Q: What chemical problem does this site pose?

A: The target, a helix-turn-helix domain-containing protein from Streptomyces, mixes oily side chains with acidic and basic ones. A binder has to cover the oily surface without burying charges that lack partners. All structures and binding effects here are computed, and none of these binders has been made or tested.

Q: The target sequence is MTTATLPKCTTLAEIAATWPPTASVAEVAAVSGFSKSALYAAIARGECPFQTLQVGGKTRIITASLLRVMSGEPDPQPPAPAGLRVA

The starting nanobody, numbered sequentially along its chain, is EVQLVESGGGLVQAGESLRLSCAASGSLSSMDVMGWYRQPPGKQREGVAAILSFGGTMYAESVKGRFAISKANAKNTVYLQMNSLRPEDTAVYYCKVDDEYNSYWGQGTQVTVSS

In silico complex, binder last:
């Protein structure tokens, strides 16, 4: 029946402007392309790409981490001086 | 356990409006995501709109500006206002709600838009 996910309907700019500092696993699943069950499984294995925290026994995903991962993570990564790394 | 009942579907002409309702047997205030999906004839089910616990909304690009999702927690009801309907909006429309561990689906309501 029933594995349809929402299409890509929310931009990263909209998330950055309107989302609270943390969101539920279900809310992140709705915008990320991961299923709720896949996210919970990844969290349990320590393999979740997003930073998480526990509030009142519930898992929350940090919105800034969602944005960093969804934006293609390498671009805002630490800018090692190319000469130092190469040299 | 939550049961969902959709209503408001029917046959309309292009350019007209419909409002779908999804009545829940339990409290919607505990739900993280509430949304509408549709299955056009011969196609896979696709997401239409969602409203999140904090009030944020999401829309498929094909319906932005024409459809509006809302909820009334006091009535345990999610709504989809569908304006400027087109024949390509013809589909069975399903309500879905998610809490932390579970997903619940309605049985669907047919929307048919004639030209």
């Amino acid at each position: 029946m029933t594995t349809a996910t929402l299409p890509k309907c929310t931009t990263l700019a909209e998330i950055a402007a309107t989302w609270p500092p943390t969101a539920s696993v279900a809310e992140v699943a709705a915008v990320s392309g991961f299923s709720k069950s896949a996210l919970y499984a990844a969290i349990a294995r320590g393999e979740c790409p997003f930073q998480t925290l526990q509030v009142g026994g519930k898992t929350r995903i940090i919105t800034a981490s969602l944005l960093r991962v969804m934006s293609g993570e390498p671009d805002p990564q630490p800018p090692a001086p190319a000469g130092l790394r190469v040299a | 356990e939550v049961q969902l009942v959709e209503s408001g579907g029917g046959l309309v002409q292009a350019g007209e409006s419909l409002r779908l309702s999804c009545a829940a047997s339990g409290s919607l205030s505990s739900m993280d995501v509430m949304g509408w999906y549709r299955q056009p004839p011969g196609k896979q089910r696709e997401g239409v709109a969602a409203i999140l616990s904090f009030g944020g909304t999401m829309y498929a690009e094909s319906v932005k500006g024409r459809f509006a999702i809302s909820k009334a927690n006091a009535k345990n009801t999610v709504y989809l206002q569908m304006n400027s309907l087109r024949p390509e909006d013809t589909a069975v429309y399903y309500c879905k709600v998610d809490d932390e561990y579970n997903s619940y689906w309605g049985q669907g309501t047919q929307v048919t838009v004639s030209s």

What does D98->Y/E100->W do in CDR3?

A: Binder D98 forms a salt bridge with target K36, while E100 hydrogen-bonds to target Y40 and lies against target K58. Computed binding goes down sharply, and the model cannot place the mutant reliably. Lost charge pairing or added bulk could be responsible. The starting design remains the template, which changes only when a mutant improves on it.

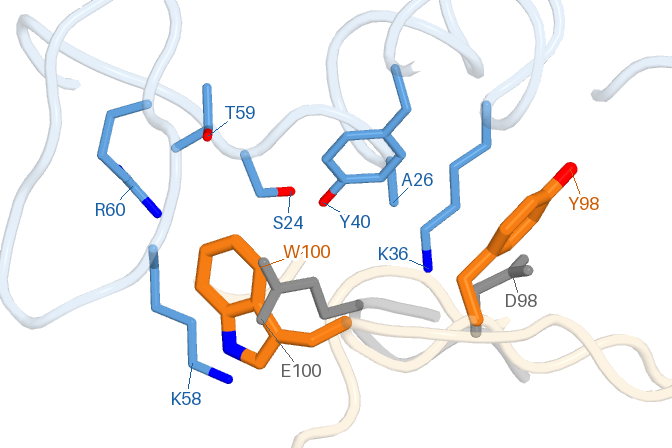
D98->Y/E100->W near target K36, Y40 and K58, with old side chains gray, new ones orange and target residues blue. Each close-up shows one of several predicted models, with close polar atoms joined by dashes; the text counts only contacts that most of the models share.

Q: And Y59->H/E100->D?

A: Y59, in CDR2, only grazes target C9, while E100 meets target Y40 and K58. Predicted affinity holds steady. H59 stays peripheral, and D100 pairs with target K58 and bonds to Y40 through its backbone, so a shorter acid seems adequate.

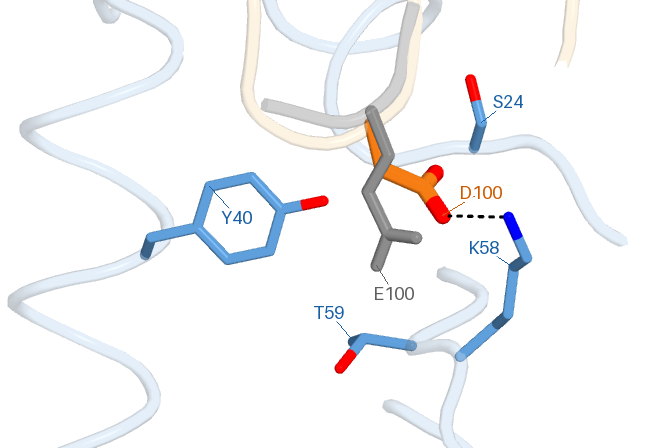
E100->D beside target Y40 and K58.

Q: What about M58->N/D99->Y?

A: Binder M58, in CDR2, rests on target C9, T10 and V31, and the backbone of D99 bonds to target K36. There is no clear predicted change. N58 hydrogen-bonds to target T10 and the A30 backbone, while Y99 leans on target K58. The new contacts may simply offset the old.

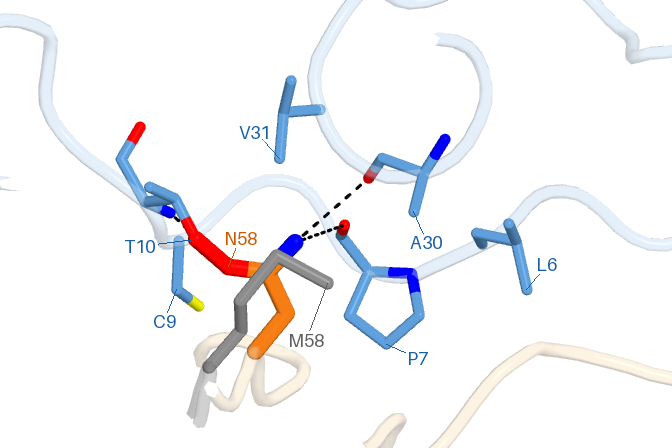
M58->N among target P7, T10, A30 and V31.

Q: What happens with G56->F?

A: This CDR2 glycine has no lasting contact with the target. Computed binding goes up, and the mutant becomes the template. F56 lies against target E14 and W19, probably covering surface that glycine leaves bare.

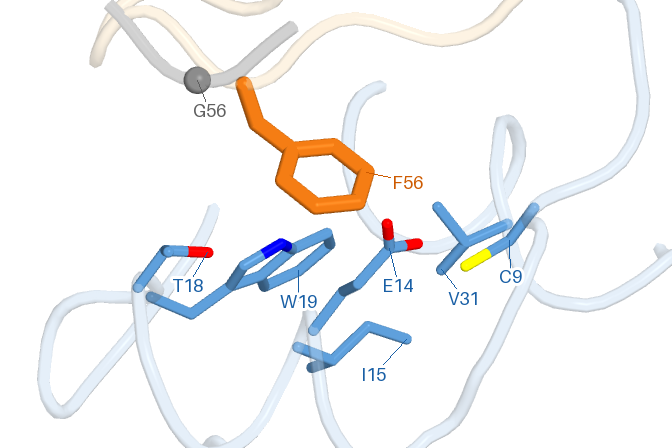
G56->F beside target E14 and W19.

Q: How does L52->T fare?

A: L52, also in CDR2, sits against target W19 and E27. The mutant is less likely to bind, by the model. Threonine still reaches E27 but not W19, suggesting that leucine's longer hydrocarbon chain matters.

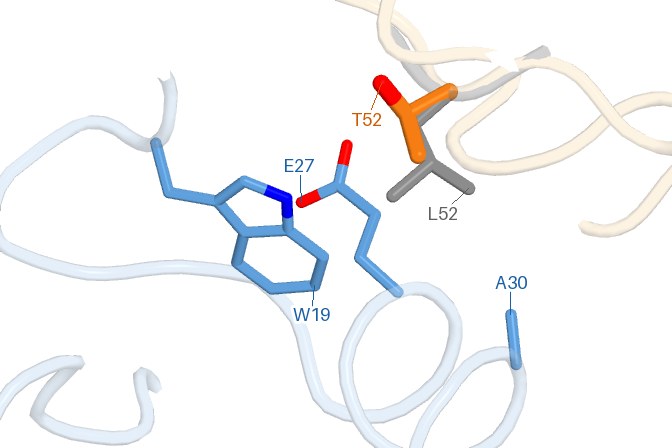
L52->T near target W19 and E27.

Q: And Y101->F?

A: Y101, in CDR3, brushes target K36 and G57. Computed binding is essentially unchanged. F101 also only skims K36, so the hydroxyl appears dispensable.

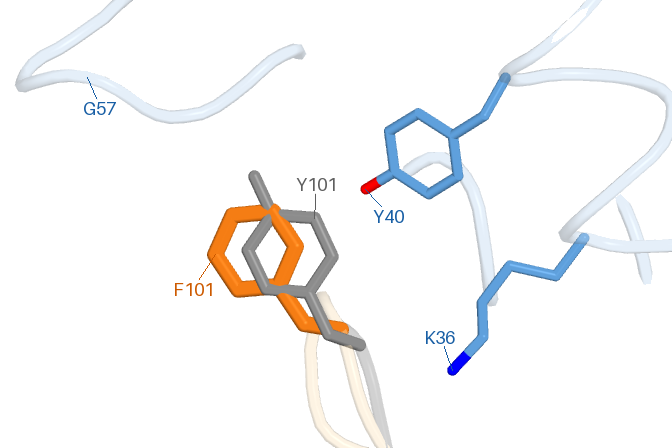
Y101->F near target K36, Y40 and G57.

Q: What about S53->A/N102->K?

A: S53, in CDR2, hydrogen-bonds to target E27 through both side chain and backbone. The backbone of N102, in CDR3, bonds to target K36. The pair brings a predicted loss. Both backbone bonds survive, but alanine lacks the hydroxyl and lysine adds positive charge near K36. Either could be the cost.

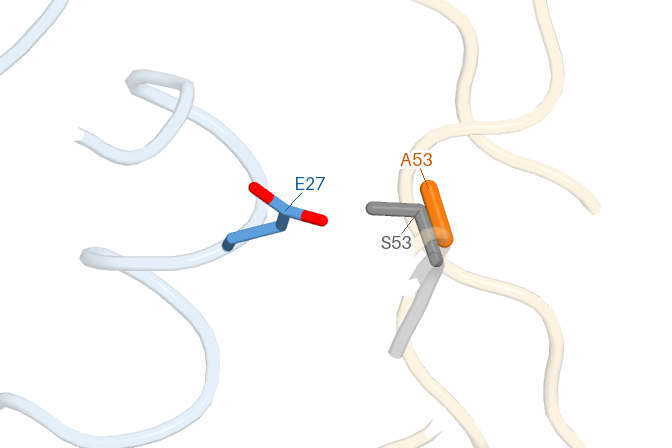
S53->A beside target E27.

Q: What does F56->L do?

A: The template's F56 contacts target E14 and W19. Predicted affinity falls steeply. Leucine touches the same residues, though binder D32 loses contacts with target S24 and E27. A broad, flat ring may fit against the tryptophan better than a branched chain does.

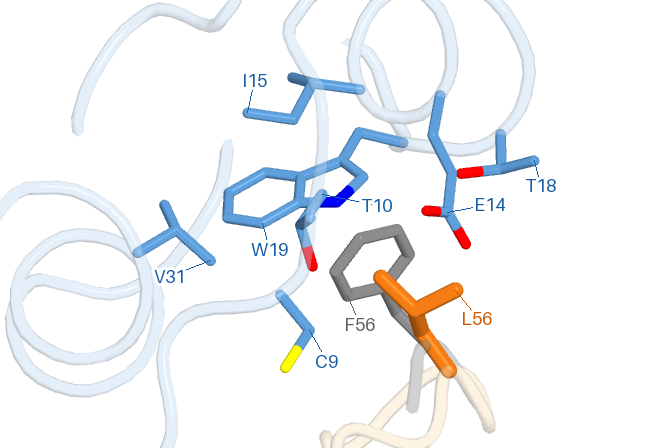
F56->L beside target E14 and W19.

Q: And L52->K?

A: Here lysine replaces the leucine lying against target W19 and E27. The predicted loss is large, and no dependable bound arrangement emerges. Although E27 offers an opposite charge, this spot probably needs nonpolar bulk, which also fits the threonine result.

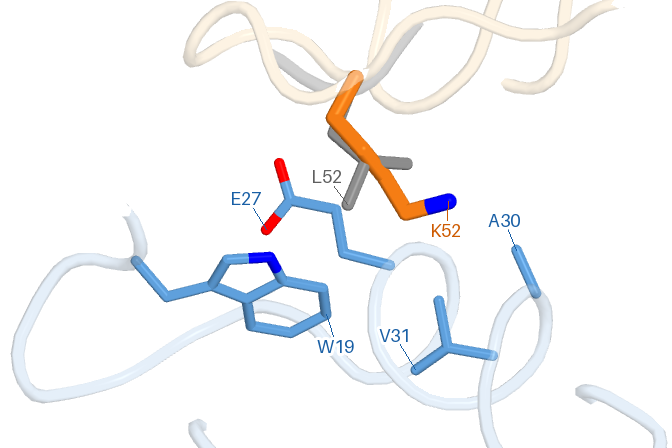
L52->K near target W19 and E27.

Q: How about S53->N?

A: This replaces the serine whose hydroxyl bonds to target E27. Computed binding goes down. Asparagine keeps only the backbone bond, and binder D32 loses contacts with target S24 and E27. The amide may fit this spot poorly.

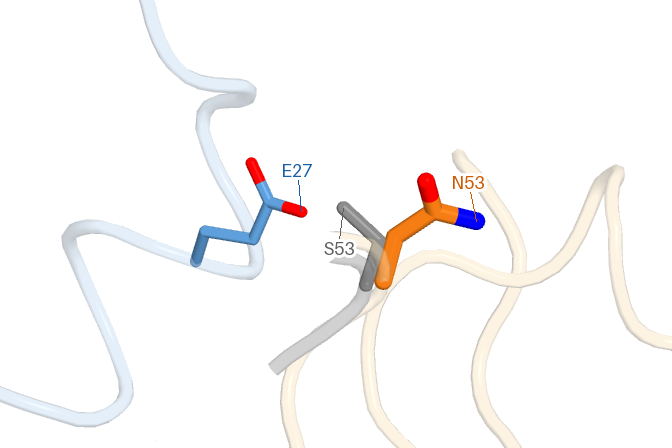
S53->N beside target E27.

Q: And S53->D?

A: The same hydroxyl, bonded to target E27, gives way to an acid. Predicted affinity stays about level. D53 keeps only the backbone bond and sits near E27's like charge, while binder D32 moves off E27. The contacts do not explain why aspartate is tolerated when asparagine is not, but serine's side-chain bond seems not to be essential.

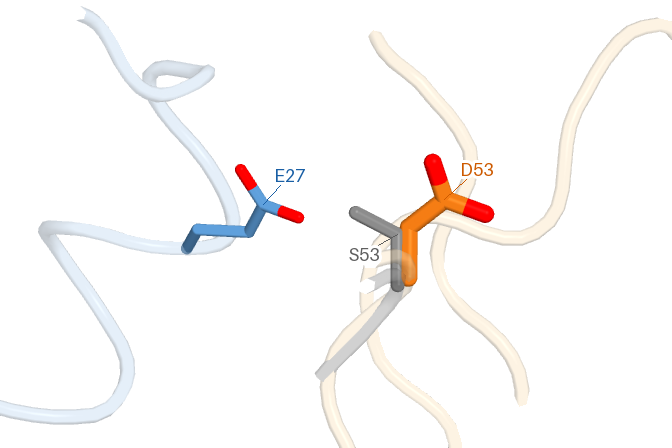
S53->D beside target E27.

Q: What happens with D32->G?

A: D32, in CDR1, hydrogen-bonds to target S24 and touches A26 and the like-charged E27. By the model, the mutant is less likely to bind. Glycine hardly reaches E27, so lost contact or a looser loop may outweigh any relief from repulsion.

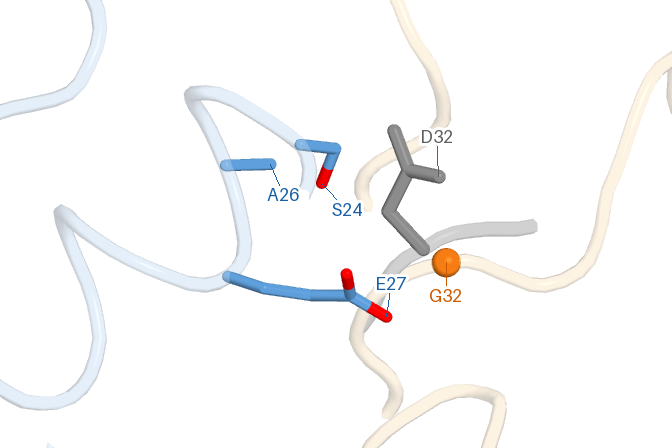
D32->G near target S24, A26 and E27.

Q: What about F54->L?

A: F54, in CDR2, nestles against target W19, P20 and E27. Computed binding goes down a long way. Leucine keeps those neighbours and adds a backbone bond to E27, while binder D32 loses its hold on target S24 and E27. The contacts alone do not account for so large a drop, but an aromatic face plausibly suits tryptophan and proline better.

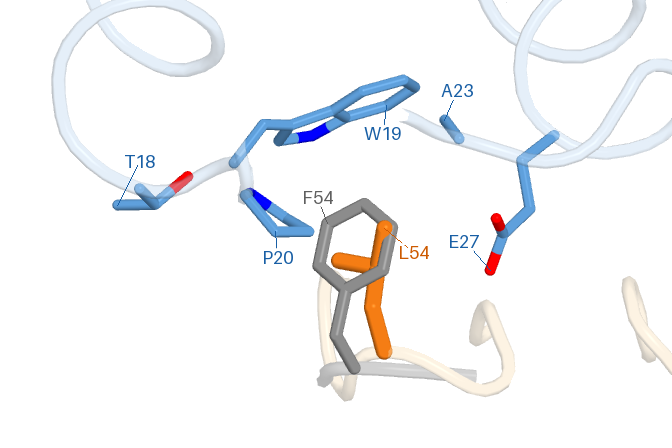
F54->L beside target W19, P20 and E27.

Q: And D32->I/Y101->F?

A: D32 meets target S24, A26 and E27, while Y101 skims target K36 and G57. Neither a gain nor a loss is predicted. I32 rests on target E27 and F101 on target Y40. Since Y101->F alone is neutral, position 32 apparently does not need an acid.

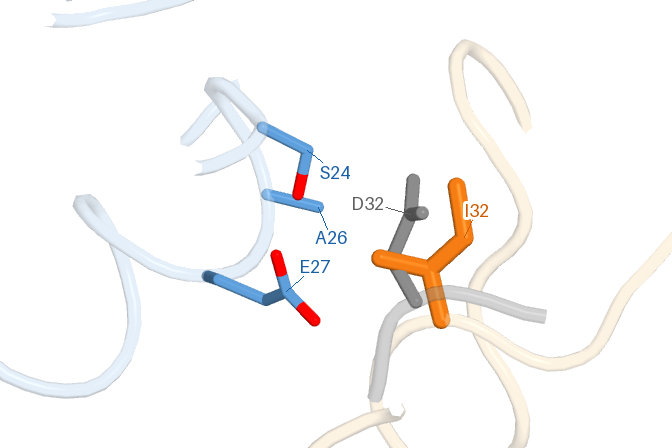
D32->I near target S24, A26 and E27.

Q: What does D32->M/V33->W do?

A: Alongside D32's contacts with target S24, A26 and E27, its CDR1 neighbour V33 sits on target A26 and E27. Predicted affinity falls heavily, and the model finds no convincing fit. Tryptophan may be too large against this helix, though the two replacements cannot be separated.

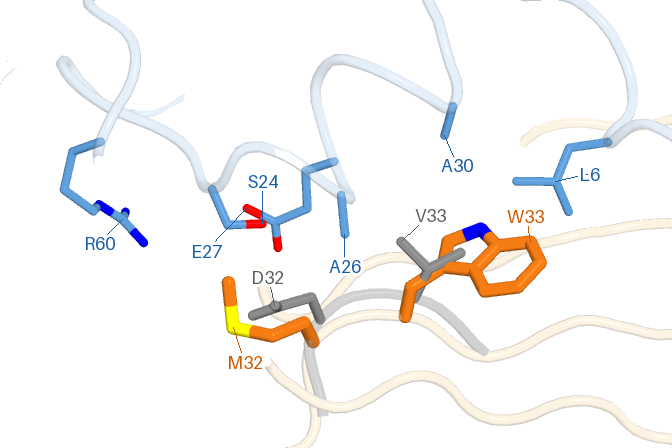
D32->M/V33->W laid onto the template's pose, near target S24, A26, E27 and A30.

Q: How does A50->S/S103->D fare?

A: A50, in CDR2, touches target L6, and S103, in CDR3, grazes target K36. The mutant is about as likely to bind, by the model. The binder shifts and D103 forms a salt bridge with K36, but S50 loses steady contact and framework Y37 leaves target A4. These effects may cancel.

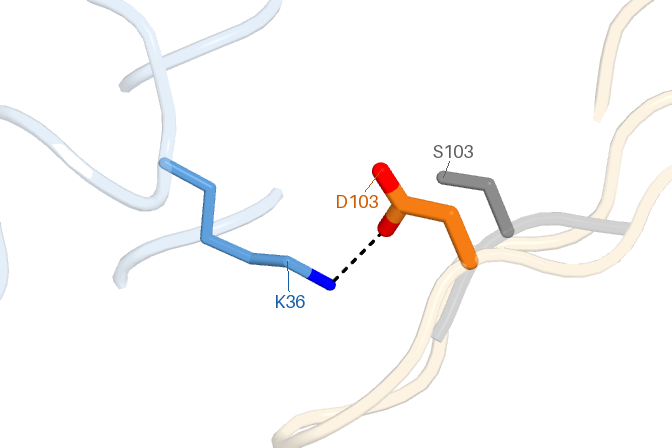
S103->D beside target K36.

Q: What about F56->L/Y59->E?

A: F56 lies against target E14 and W19, while Y59 lightly touches target P7. A large loss is predicted. L56 keeps W19 but loses E14, and E59 remains marginal. F56->L alone is similarly costly, so the missing ring is the likely cause.

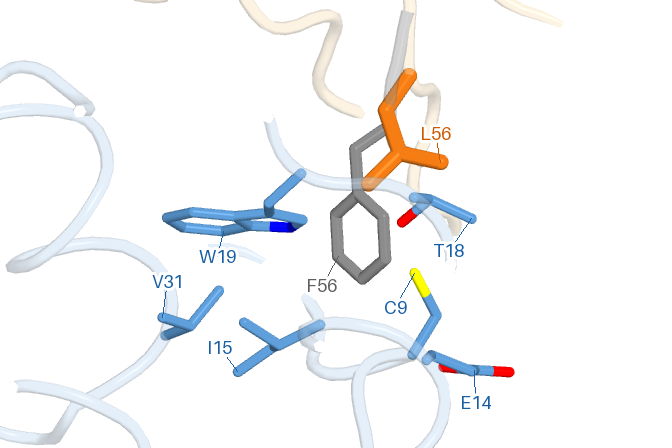
F56->L near target E14 and W19.

Q: And D32->L/M58->I?

A: D32 contacts target S24, A26 and E27, and in this template binder M58 rests on target V31. Predicted affinity rises, and the mutant becomes the template. L32 sits on target A26, while I58 fits among target L6, P7, A30 and V31. Fuller nonpolar packing and removal of an acid beside E27 may both help, but neither replacement is assessed alone.

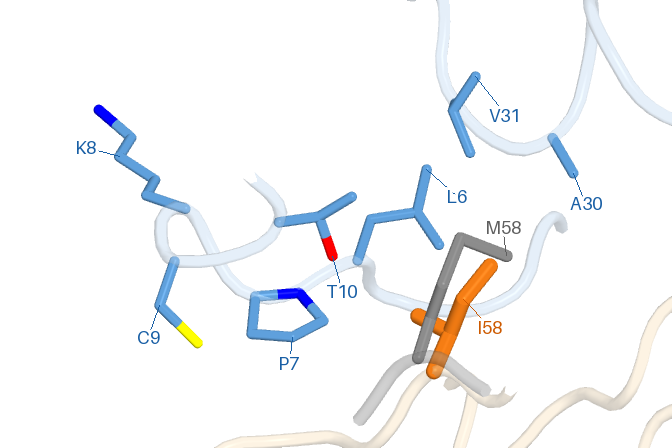
M58->I among target L6, P7, A30 and V31.

Q: Which design is best overall?

A: The one carrying D32->L/G56->F/M58->I. It shows a large predicted gain over the start, with moderate confidence in the modelled interface.

Its sequence is EVQLVESGGGLVQAGESLRLSCAASGSLSSMLVMGWYRQPPGKQREGVAAILSFGFTIYAESVKGRFAISKANAKNTVYLQMNSLRPEDTAVYYCKVDDEYNSYWGQGTQVTVSS

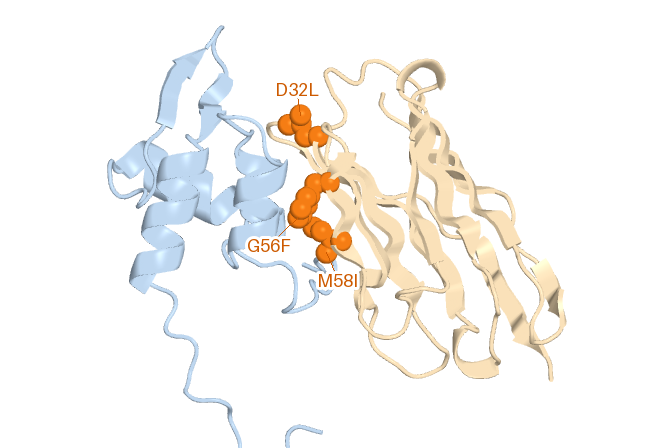
The whole final complex, with the target pale blue, the binder pale orange and side chains that differ from the start as orange spheres.

Q: What does this target want from a binder?

A: The predictions favor a hydrophobic CDR2 around target W19, with aromatic rings at binder positions 54 and 56 and leucine at 52. Serine at 53 bonds to target E27, though aspartate is tolerated. Together, leucine at 32 and isoleucine at 58 suit the nonpolar surfaces at target A26 and around L6, P7, A30 and V31. In CDR3, the favored design pairs acids at 98 and 100 with target K36 and K58, while the hydroxyl at 101 is optional.

The predictions argue against leucine at 54 or 56, threonine or lysine at 52, asparagine at 53 and glycine at 32. They also disfavor the pair S53->A/N102->K, and bulky pairs at 32 and 33 or at 98 and 100.